# Fitting a minibinder to an oyster GST domain

This site posed the problem of covering a broad, greasy patch of helices while accommodating the charged side chains and exposed backbone around it. The target was a GST N-terminal domain-containing protein from oysters (Ostreidae), and the binder was a 67-residue minibinder. All structures and binding effects here came from prediction, not from laboratory measurement.

Target sequence: MPAYKLMYFDTKGRAEVIRLAFAVAGQSFEDKRIPLSMEEWQTVKPTIPQKQLPCLQVDGRLIPQSRAIMRYLAREFGLYGDNNDENTRVDVIIGTAEDFLKSVIALRYEKDDTK

Starting binder: MDELFGYFSEEELKVIIEAADEYYEENDDYDDEDDPEEFAYRILAMAAVFASSKGLRRARRLFERKR

Computed backbone of the complex, before any changes:
């Protein structure tokens, strides 16, 4: 059984889907929360792939990109469907939720334009 | 949001909401309900994990253990 270590800031953000996936699967993991301090992040950052978080360590291998991490775990934990049609439905639902997130972010941008 | 909810039956939505409530009750206090971006990340997390019948079955088991 692999050893899992998730590295992210001490916030929900892009790591939320990953933490929930571990919980639903009943799979333990190390939840490494990197302080938001710029000094500490700048120290850790050079060791992180693409110099961005989240990053998942699986038995020493580092996987960046929250969407790739989620799809990796969905395959490992059996959270995808049993065939291509079901997997496609899963991807459609995820994409629909991402469109919602994008529209929320767009509203924040519009407020900034009015400053 | 309406489009997203349309992928689930009323019964499935009830299971998802109850599982999410159980998870957040045990693992985190909900302090960011006034932050729309953090709310949207929660919605994305729930959609991604519960999109499949396998994810929904695991959510249902969380309730049944709690009984």
């Amino acid at each position: 059984m692999p050893a899992y270590k998730l590295m992210y800031f001490d916030t929900k953000g892009r790591a939320e889907v990953i933490r929930l996936a571990f919980a639903v699967a009943g799979q333990s993991f190390e939840d490494k929360r990197i302080p938001l301090s710029m000094e500490e992040w700048q120290t850790v950052k050079p060791t992180i792939p693409q110099k961005q978080l989240p990053c998942l360590q699986v038995d020493g291998r580092l996987i960046p990109q929250s969407r790739a991490i989620m799809r990796y775990l969905a395959r490992e934990f059996g959270l995808y469907g049993d065939n291509n049609d079901e997997n496609t439905r899963v991807d459609v639902i995820i994409g629909t939720a991402e469109d919602f997130l994008k529209s929320v972010i767009a509203l924040r941008y519009e407020k900034d334009d009015t400053k | 949001m309406d489009e997203l909810f349309g992928y689930f039956s009323e019964e499935e939505l009830k299971v998802i909401i109850e599982a999410a409530d159980e998870y957040y009750e045990e693992n985190d206090d909900y302090d960011d309900e006034d932050d729309p971006e953090e709310f949207a990340y929660r919605i994305l997390a729930m959609a991604a994990v519960f999109a499949s019948s396998k994810g929904l079955r695991r959510a249902r088991r969380l309730f049944e253990r709690k009984r």

The binder's third helix lay across the patch, from target Val17 and Leu20 to Phe100 and Leu101. Each mutant was built on the best design so far and compared with it.

## 1. E3D+D32F+A48R

Binder Glu3 rested on target Thr96, Asp32 grazed Lys12, and Ala48 sat against Met70 and Ile94. Predicted affinity worsened, and no reliable pose emerged. Arginine was probably too large for the alanine's niche, though it was not tested alone.

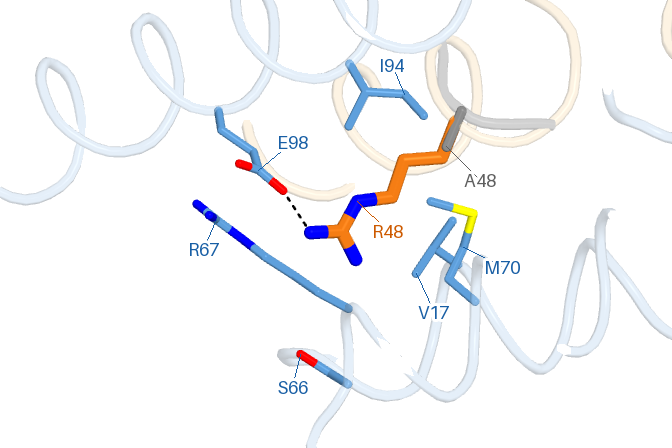
A48R near target Met70, Ile94 and Glu98, with the old side chain gray, the new one orange and target residues blue. The close-ups each come from a single predicted structure, whose polar contacts are dashed; the discussion ignores those that don't recur across predictions.

## 2. E3S+D29N+Y41Q

Binder Glu3 touched target Thr96, Asp29 had no regular partner, and Tyr41 lay against Gly13, Arg14 and Leu101. Incorporating these edits sharply reduced predicted affinity and left the binder's placement uncertain. Trading a large ring for a polar amide may have cost important packing.

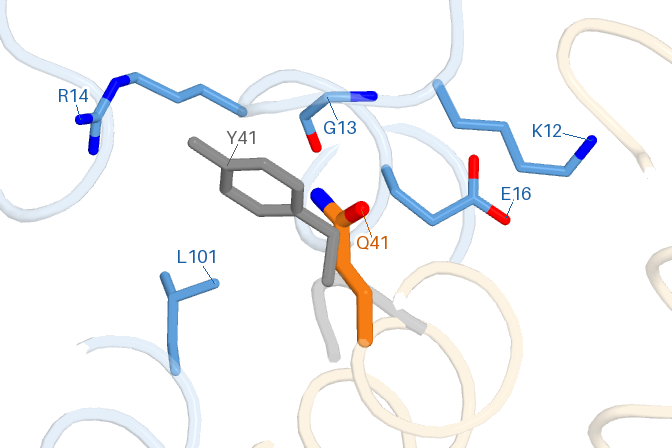
Y41Q laid onto the earlier pose, near target Gly13, Arg14 and Leu101.

## 3. E37D+F39M+A45M

Binder Glu37 touched target Ile105 and paired with Arg108, Phe39 skimmed Phe100, and Ala45 met Glu16 and Val17. The computed outcome was a decline, without a dependable pose. The shorter aspartate may have struggled to reach Arg108.

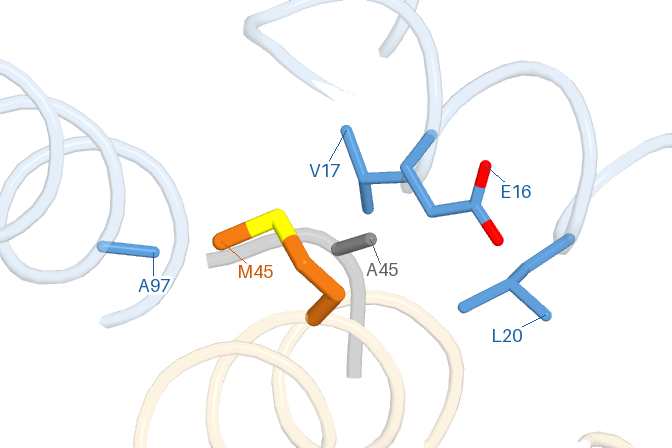
A45M beside target Glu16, Val17 and Leu20.

## 4. Y7L+A47G

Binder Tyr7 covered target Val92, Ile93 and Thr96 and made a backbone hydrogen bond to Arg89, while Ala47 brushed Ile93 and Ala97. This mutant was predicted to bind about as tightly as the best design so far and was not kept. Leu7 retained the hydrogen bond and the Thr96 contact, and a new salt bridge from binder Glu12 to Arg89 perhaps offset the lost packing.

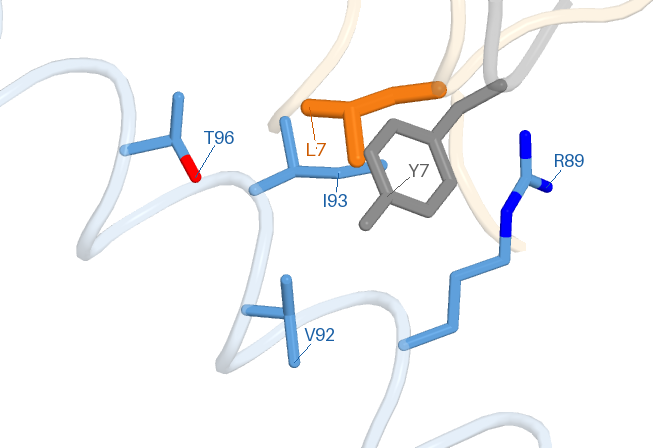
Y7L beside target Arg89, Val92, Ile93 and Thr96.

## 5. E38I+R58K

Binder Glu38 and Arg58 hydrogen-bonded to the target backbone at Gly13 and Phe77 respectively, and the arginine also leaned on Val24 and Ala25. Modelled affinity worsened. Losing those bonds was a possible cause, but there was no trustworthy pose to check.

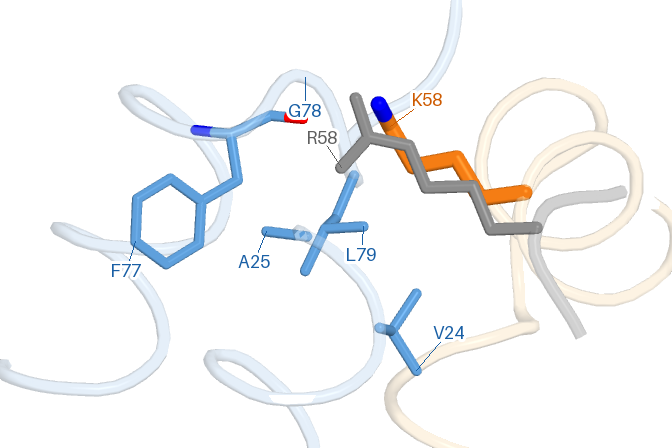
R58K near target Val24, Ala25 and Phe77.

## 6. Y23E+I43A+A45W

Binder Tyr23 covered target Leu20 and Ala23, Ile43 met Phe100, and Ala45 faced Glu16 and Val17. These edits greatly reduced predicted affinity, leaving no convincing pose. Two hydrophobic side chains were removed and a bulky ring was inserted, any of which could have hurt.

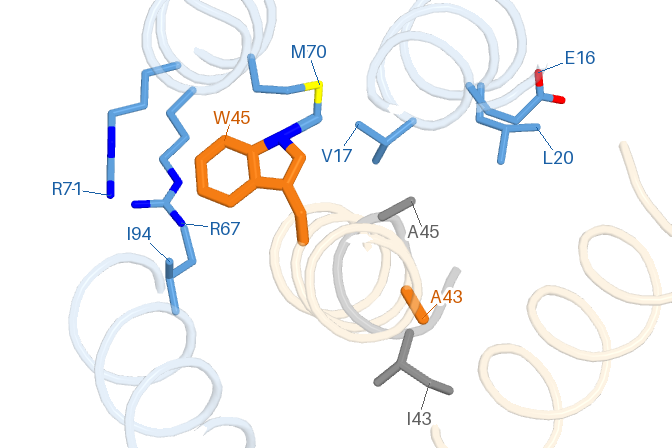
A45W and I43A, with target Glu16, Val17, Leu20 and Met70.

## 7. A48S

Binder Ala48 was nestled against target Met70 and Ile94. With serine there, the computed outcome was an improvement, and the edit was kept. Serine touched the same two residues, so it seemed small enough to fit, but the contacts did not explain the gain.

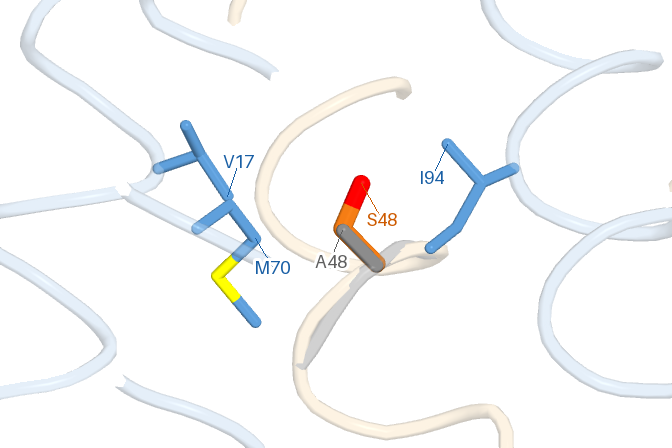
A48S among target Val17, Met70 and Ile94.

## 8. L44A+G55A

Binder Leu44 pressed on target Ala97 and Glu98, while Gly55 hardly reached Val24 and Leu79. The mutant was predicted to bind more tightly and became the best design so far. Ala44 met target Ala97 and Leu101, and Ala55 settled on Leu79, although binder Ser48 loosened its contacts. Trimming the leucine may have let the helix reseat, while alanine in place of glycine probably steadied the fourth helix.

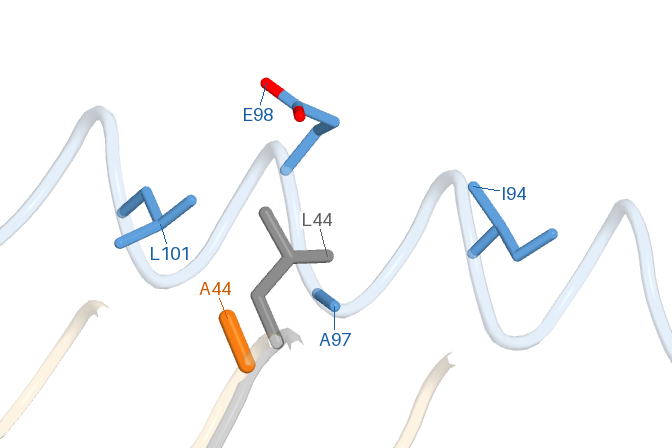
L44A beside target Ala97, Glu98 and Leu101.

## 9. L4R+Y41L+R58E

Binder Leu4 touched target Thr96 and Ala97, Tyr41 spanned Gly13, Arg14 and Leu101, and Arg58 bonded to the backbone of Ala25 and Phe77. Predicted affinity worsened severely. Arg4 met target Thr96 and Phe100, Leu41 met Lys12, Glu16 and Leu101, and Glu58 disengaged. A carboxylate cannot donate hydrogen bonds to backbone carbonyls, which plausibly contributed.

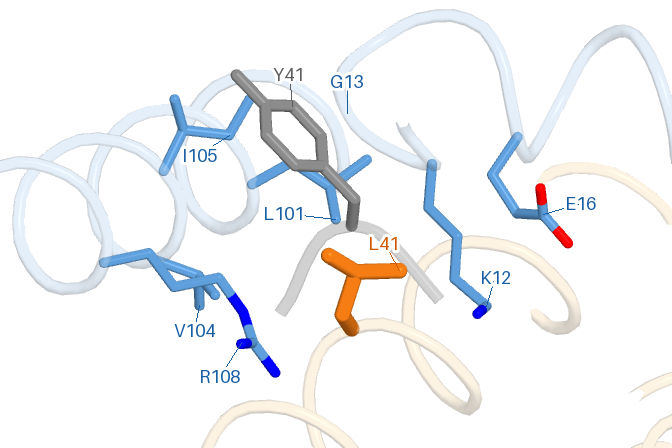
Y41L near target Lys12, Gly13, Glu16 and Leu101.

## 10. Y24F+E37D+F50Q+A55R

Binder Tyr24 hydrogen-bonded to target Glu16, Glu37 paired with Arg108, Phe50 touched Val24, and Ala55 touched Leu79. Together the edits cut modelled affinity steeply, and the pose became unreliable. Phenylalanine lacked the hydroxyl for bonding to Glu16, but that was only one candidate cause.

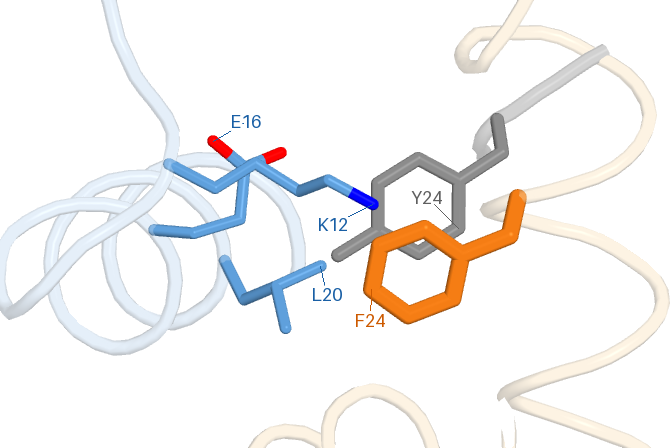
Y24F beside target Lys12, Glu16 and Leu20.

## 11. D29E+A55N

Binder Asp29 had no lasting contact, and Ala55 rested on target Leu79. The predicted result was a decline. Glu29 grazed target Lys12 and Asn55 stayed on Leu79, while binder Val49 lost target Met70. A polar amide probably suited the leucine less well than a methyl did.

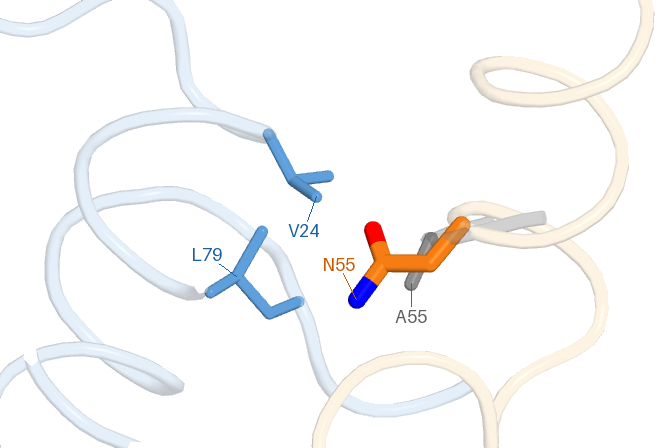
A55N beside target Val24 and Leu79.

## 12. E37D+A40K+I43V+V49A

Binder Glu37 paired with target Arg108, Ala40 and Ile43 met Phe100, and Val49 sat among Val17, Leu20, Ala21, Val24 and Met70. This mutant was predicted to bind less tightly. Asp37 lost the salt bridge, Lys40 stayed on Phe100, Val43 fell away, and Ala49 held only Leu20. Shorter side chains seemed to cost more than new salt bridges from binder Glu38 repaid.

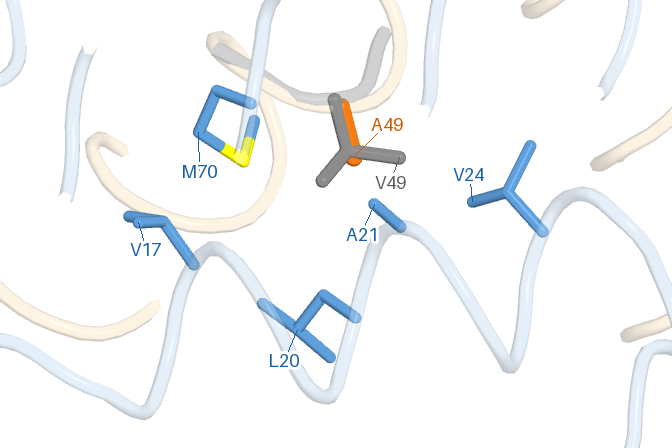
V49A among target Val17, Leu20, Ala21, Val24 and Met70.

## 13. Y41M+A45R+L62R

Binder Tyr41 still lay on target Gly13, Arg14 and Leu101, Ala45 on Glu16 and Val17, and Leu62 on Val24. Computed affinity improved, and all three edits were carried forward. Met41 ran along target Leu101, Val104 and Arg108, Arg45 added Leu101 to the alanine's contacts, and Arg62 only skimmed Val24. Flexible methionine may have followed the helix surface well, and arginine may have benefited from the acidic Glu16 nearby, but their shares could not be separated.

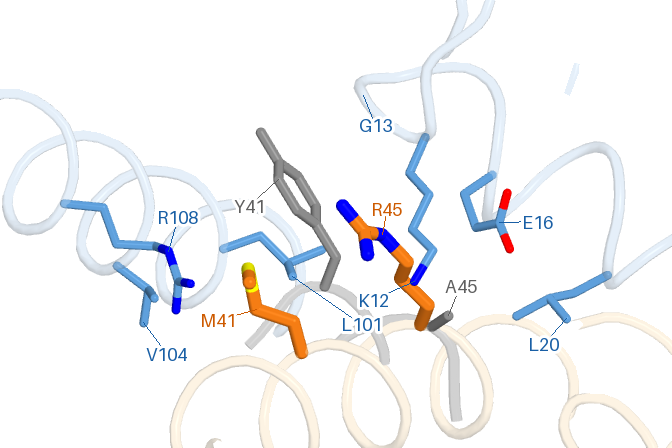
Y41M and A45R near target Glu16, Leu101, Val104 and Arg108, with the old binder laid onto the new pose.

## 14. E18D+E25K+F50M+K66N

Of these four binder residues, only Phe50 engaged the target, at Val24. Incorporating the edits boosted predicted affinity, and they were kept. None of the new residues held a contact, but binder Ser52 and Arg58 gained hydrogen bonds to the target backbone at Tyr80 and Ala25. The benefit was presumably indirect.

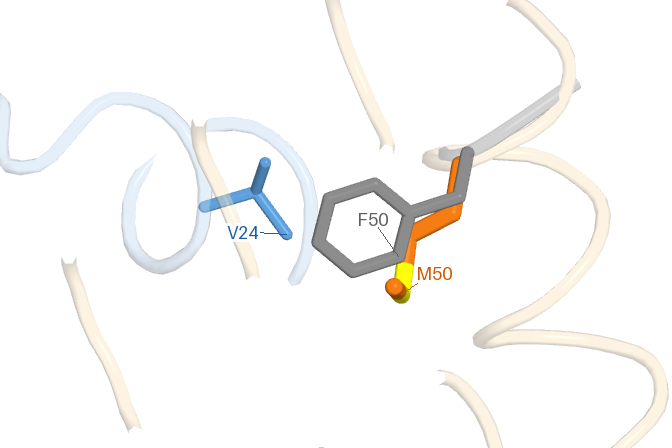
F50M near target Val24.

## 15. S9T+E38I+E64L

Binder Glu38 now formed a salt bridge with target Lys12, while Ser9 and Glu64 had no stable partners. The modelled outcome was an improvement, and the edits stayed. Ile38 merely brushed target Arg108, binder Asp31 took over Lys12, and binder Arg42 no longer sat near that lysine. Relief of repulsion may have helped. Unlike in mutant 5, Glu38 had no bond to target Gly13 to lose.

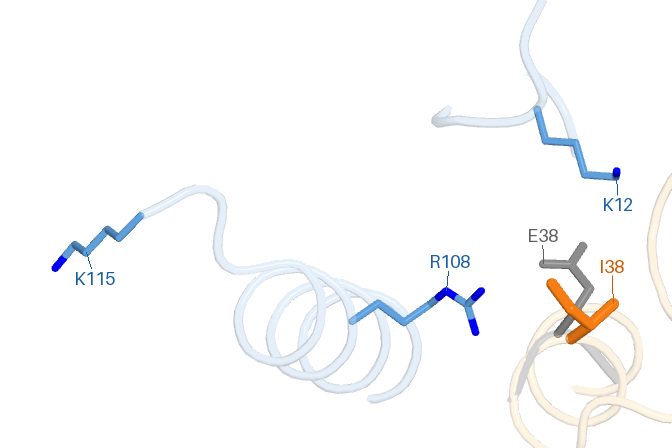
E38I with target Lys12, Arg108 and Lys115.

## 16. D35P+R58K

Binder Asp35 paired with target Arg108, and Arg58 lay on Val24 and Ala25, bonding to the backbone of Ala25 and Phe77. The mutant was predicted to bind more tightly and was adopted. Pro35 had no partner and Lys58 moved to target Gly78, so the contacts offered little explanation. Proline may have stiffened its loop. Both edits from mutant 5 had now been accepted in different company.

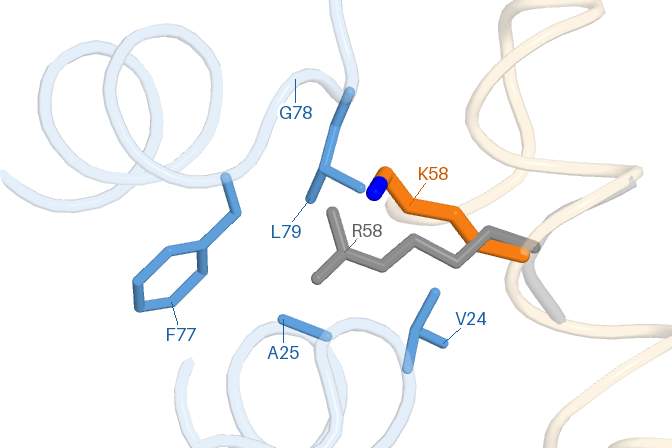
R58K near target Val24, Ala25, Phe77 and Gly78.

## 17. Y7F+Y23I+A55I

Binder Tyr7 engaged target Arg89, Val92 and Ile93, Tyr23 covered Leu20 and Ala23, and Ala55 met Leu79. Predicted affinity fell sharply, with no credible pose. Branched isoleucine may have replaced the flat Tyr23 ring poorly or crowded position 55.

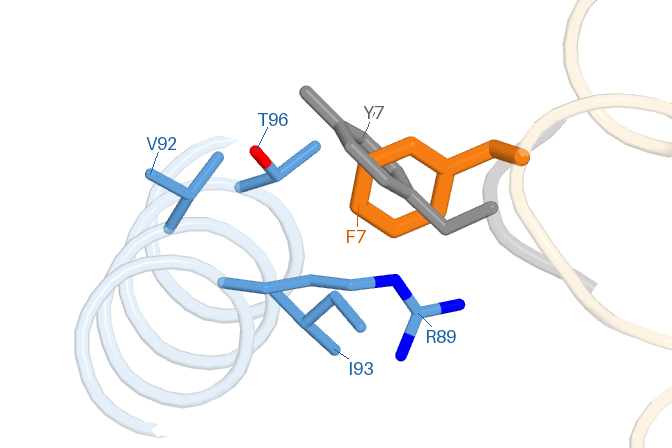
Y7F laid onto the earlier pose, beside target Arg89, Val92 and Ile93.

## 18. R45Y+A47V+S48E

Binder Arg45 touched target Glu16 and Leu101, Ala47 grazed Ile93, and Ser48 sat loosely among Val17, Met70, Ile94 and Ala97. These edits reduced computed affinity. Tyr45 added target Lys12 and Val47 remained peripheral, while Glu48 pushed into the hydrophobic niche, close to target Glu98. Burying one acid near another was the likeliest penalty.

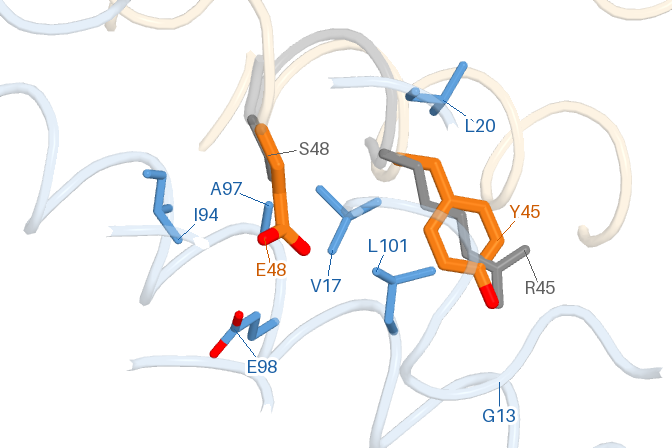
R45Y and S48E among target Val17, Ile94, Glu98 and Leu101.

## 19. M41L+A47V+K58E

Binder Met41 lay on target Leu101 and Val104, Ala47 brushed Ile93, and Lys58 touched Gly78. The predicted outcome was a large decline. Leu41 kept the methionine's partners, Val47 made only light contact, and Glu58 shifted to target Val24, while binder Ser52 lost its bond to target Tyr80. An acid near backbone carbonyls was again suspect, but Leu41 accompanied Glu58 both here and in mutant 9, so either could have been responsible.

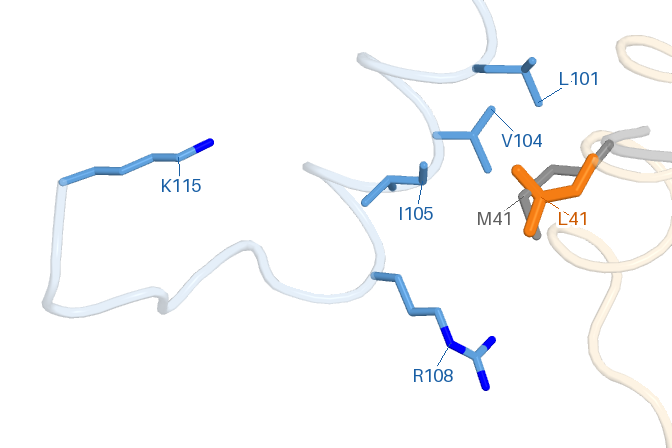
M41L beside target Leu101, Val104 and Arg108.

## The final design and what the target wants

The best design overall was mutant 16, which was predicted to bind far better than the start and carried the edits of mutants 7, 8 and 13 through 16.

Final binder: MDELFGYFTEEELKVIIDAADEYYKENDDYDDEDPPEIFAMRIARMASVMASSKALRKARRRFLRNR

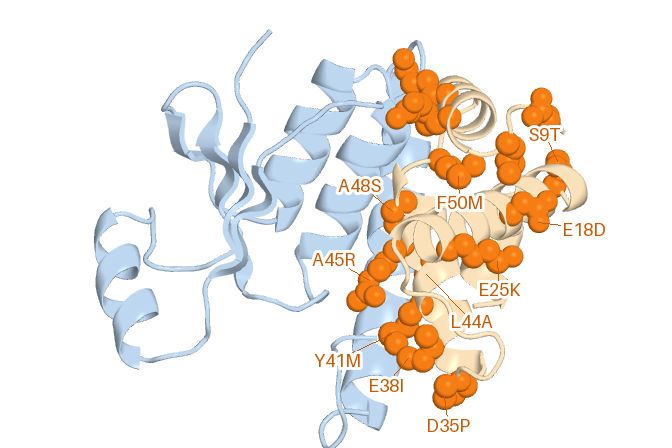
The final complex, with the target pale blue, the binder pale orange and side chains that differ from the start as orange spheres.

The predictions favored broad hydrophobic coverage. Binder Leu4, Tyr7 and Phe8 lined the target helix from Val92 to Ala97, and binder Tyr23 and Val49 covered target Leu20 through Val24. Binder Ala40, Met41, Ala44 and Arg45 together covered target Phe100, Leu101 and Val104. Small side chains were favored at binder positions 44, 48 and 55, and the flexible methionine and arginine as a pair at 41 and 45, although only Ser48 was tested in isolation.

Around the rim, the favored designs kept binder Tyr24 bonded to target Glu16 and binder Glu37 paired with target Arg108. In the final model, binder Ala51, Ser52 and Lys54 also held target Arg89, the Leu79 and Tyr80 backbone, and Asp82, respectively. Binder position 58 stayed positively charged.

The predictions disfavored mutants with a large charged residue at binder position 48, anything tried beyond alanine in size at 55, aspartate at 37, glutamate at 58, glutamine or leucine at 41, methionine or an aromatic ring at 45, or the loss of Tyr23 or Val49. All of these warnings came from combined edits, and, as E38I and R58K showed, an edit rejected in one combination could be accepted in another.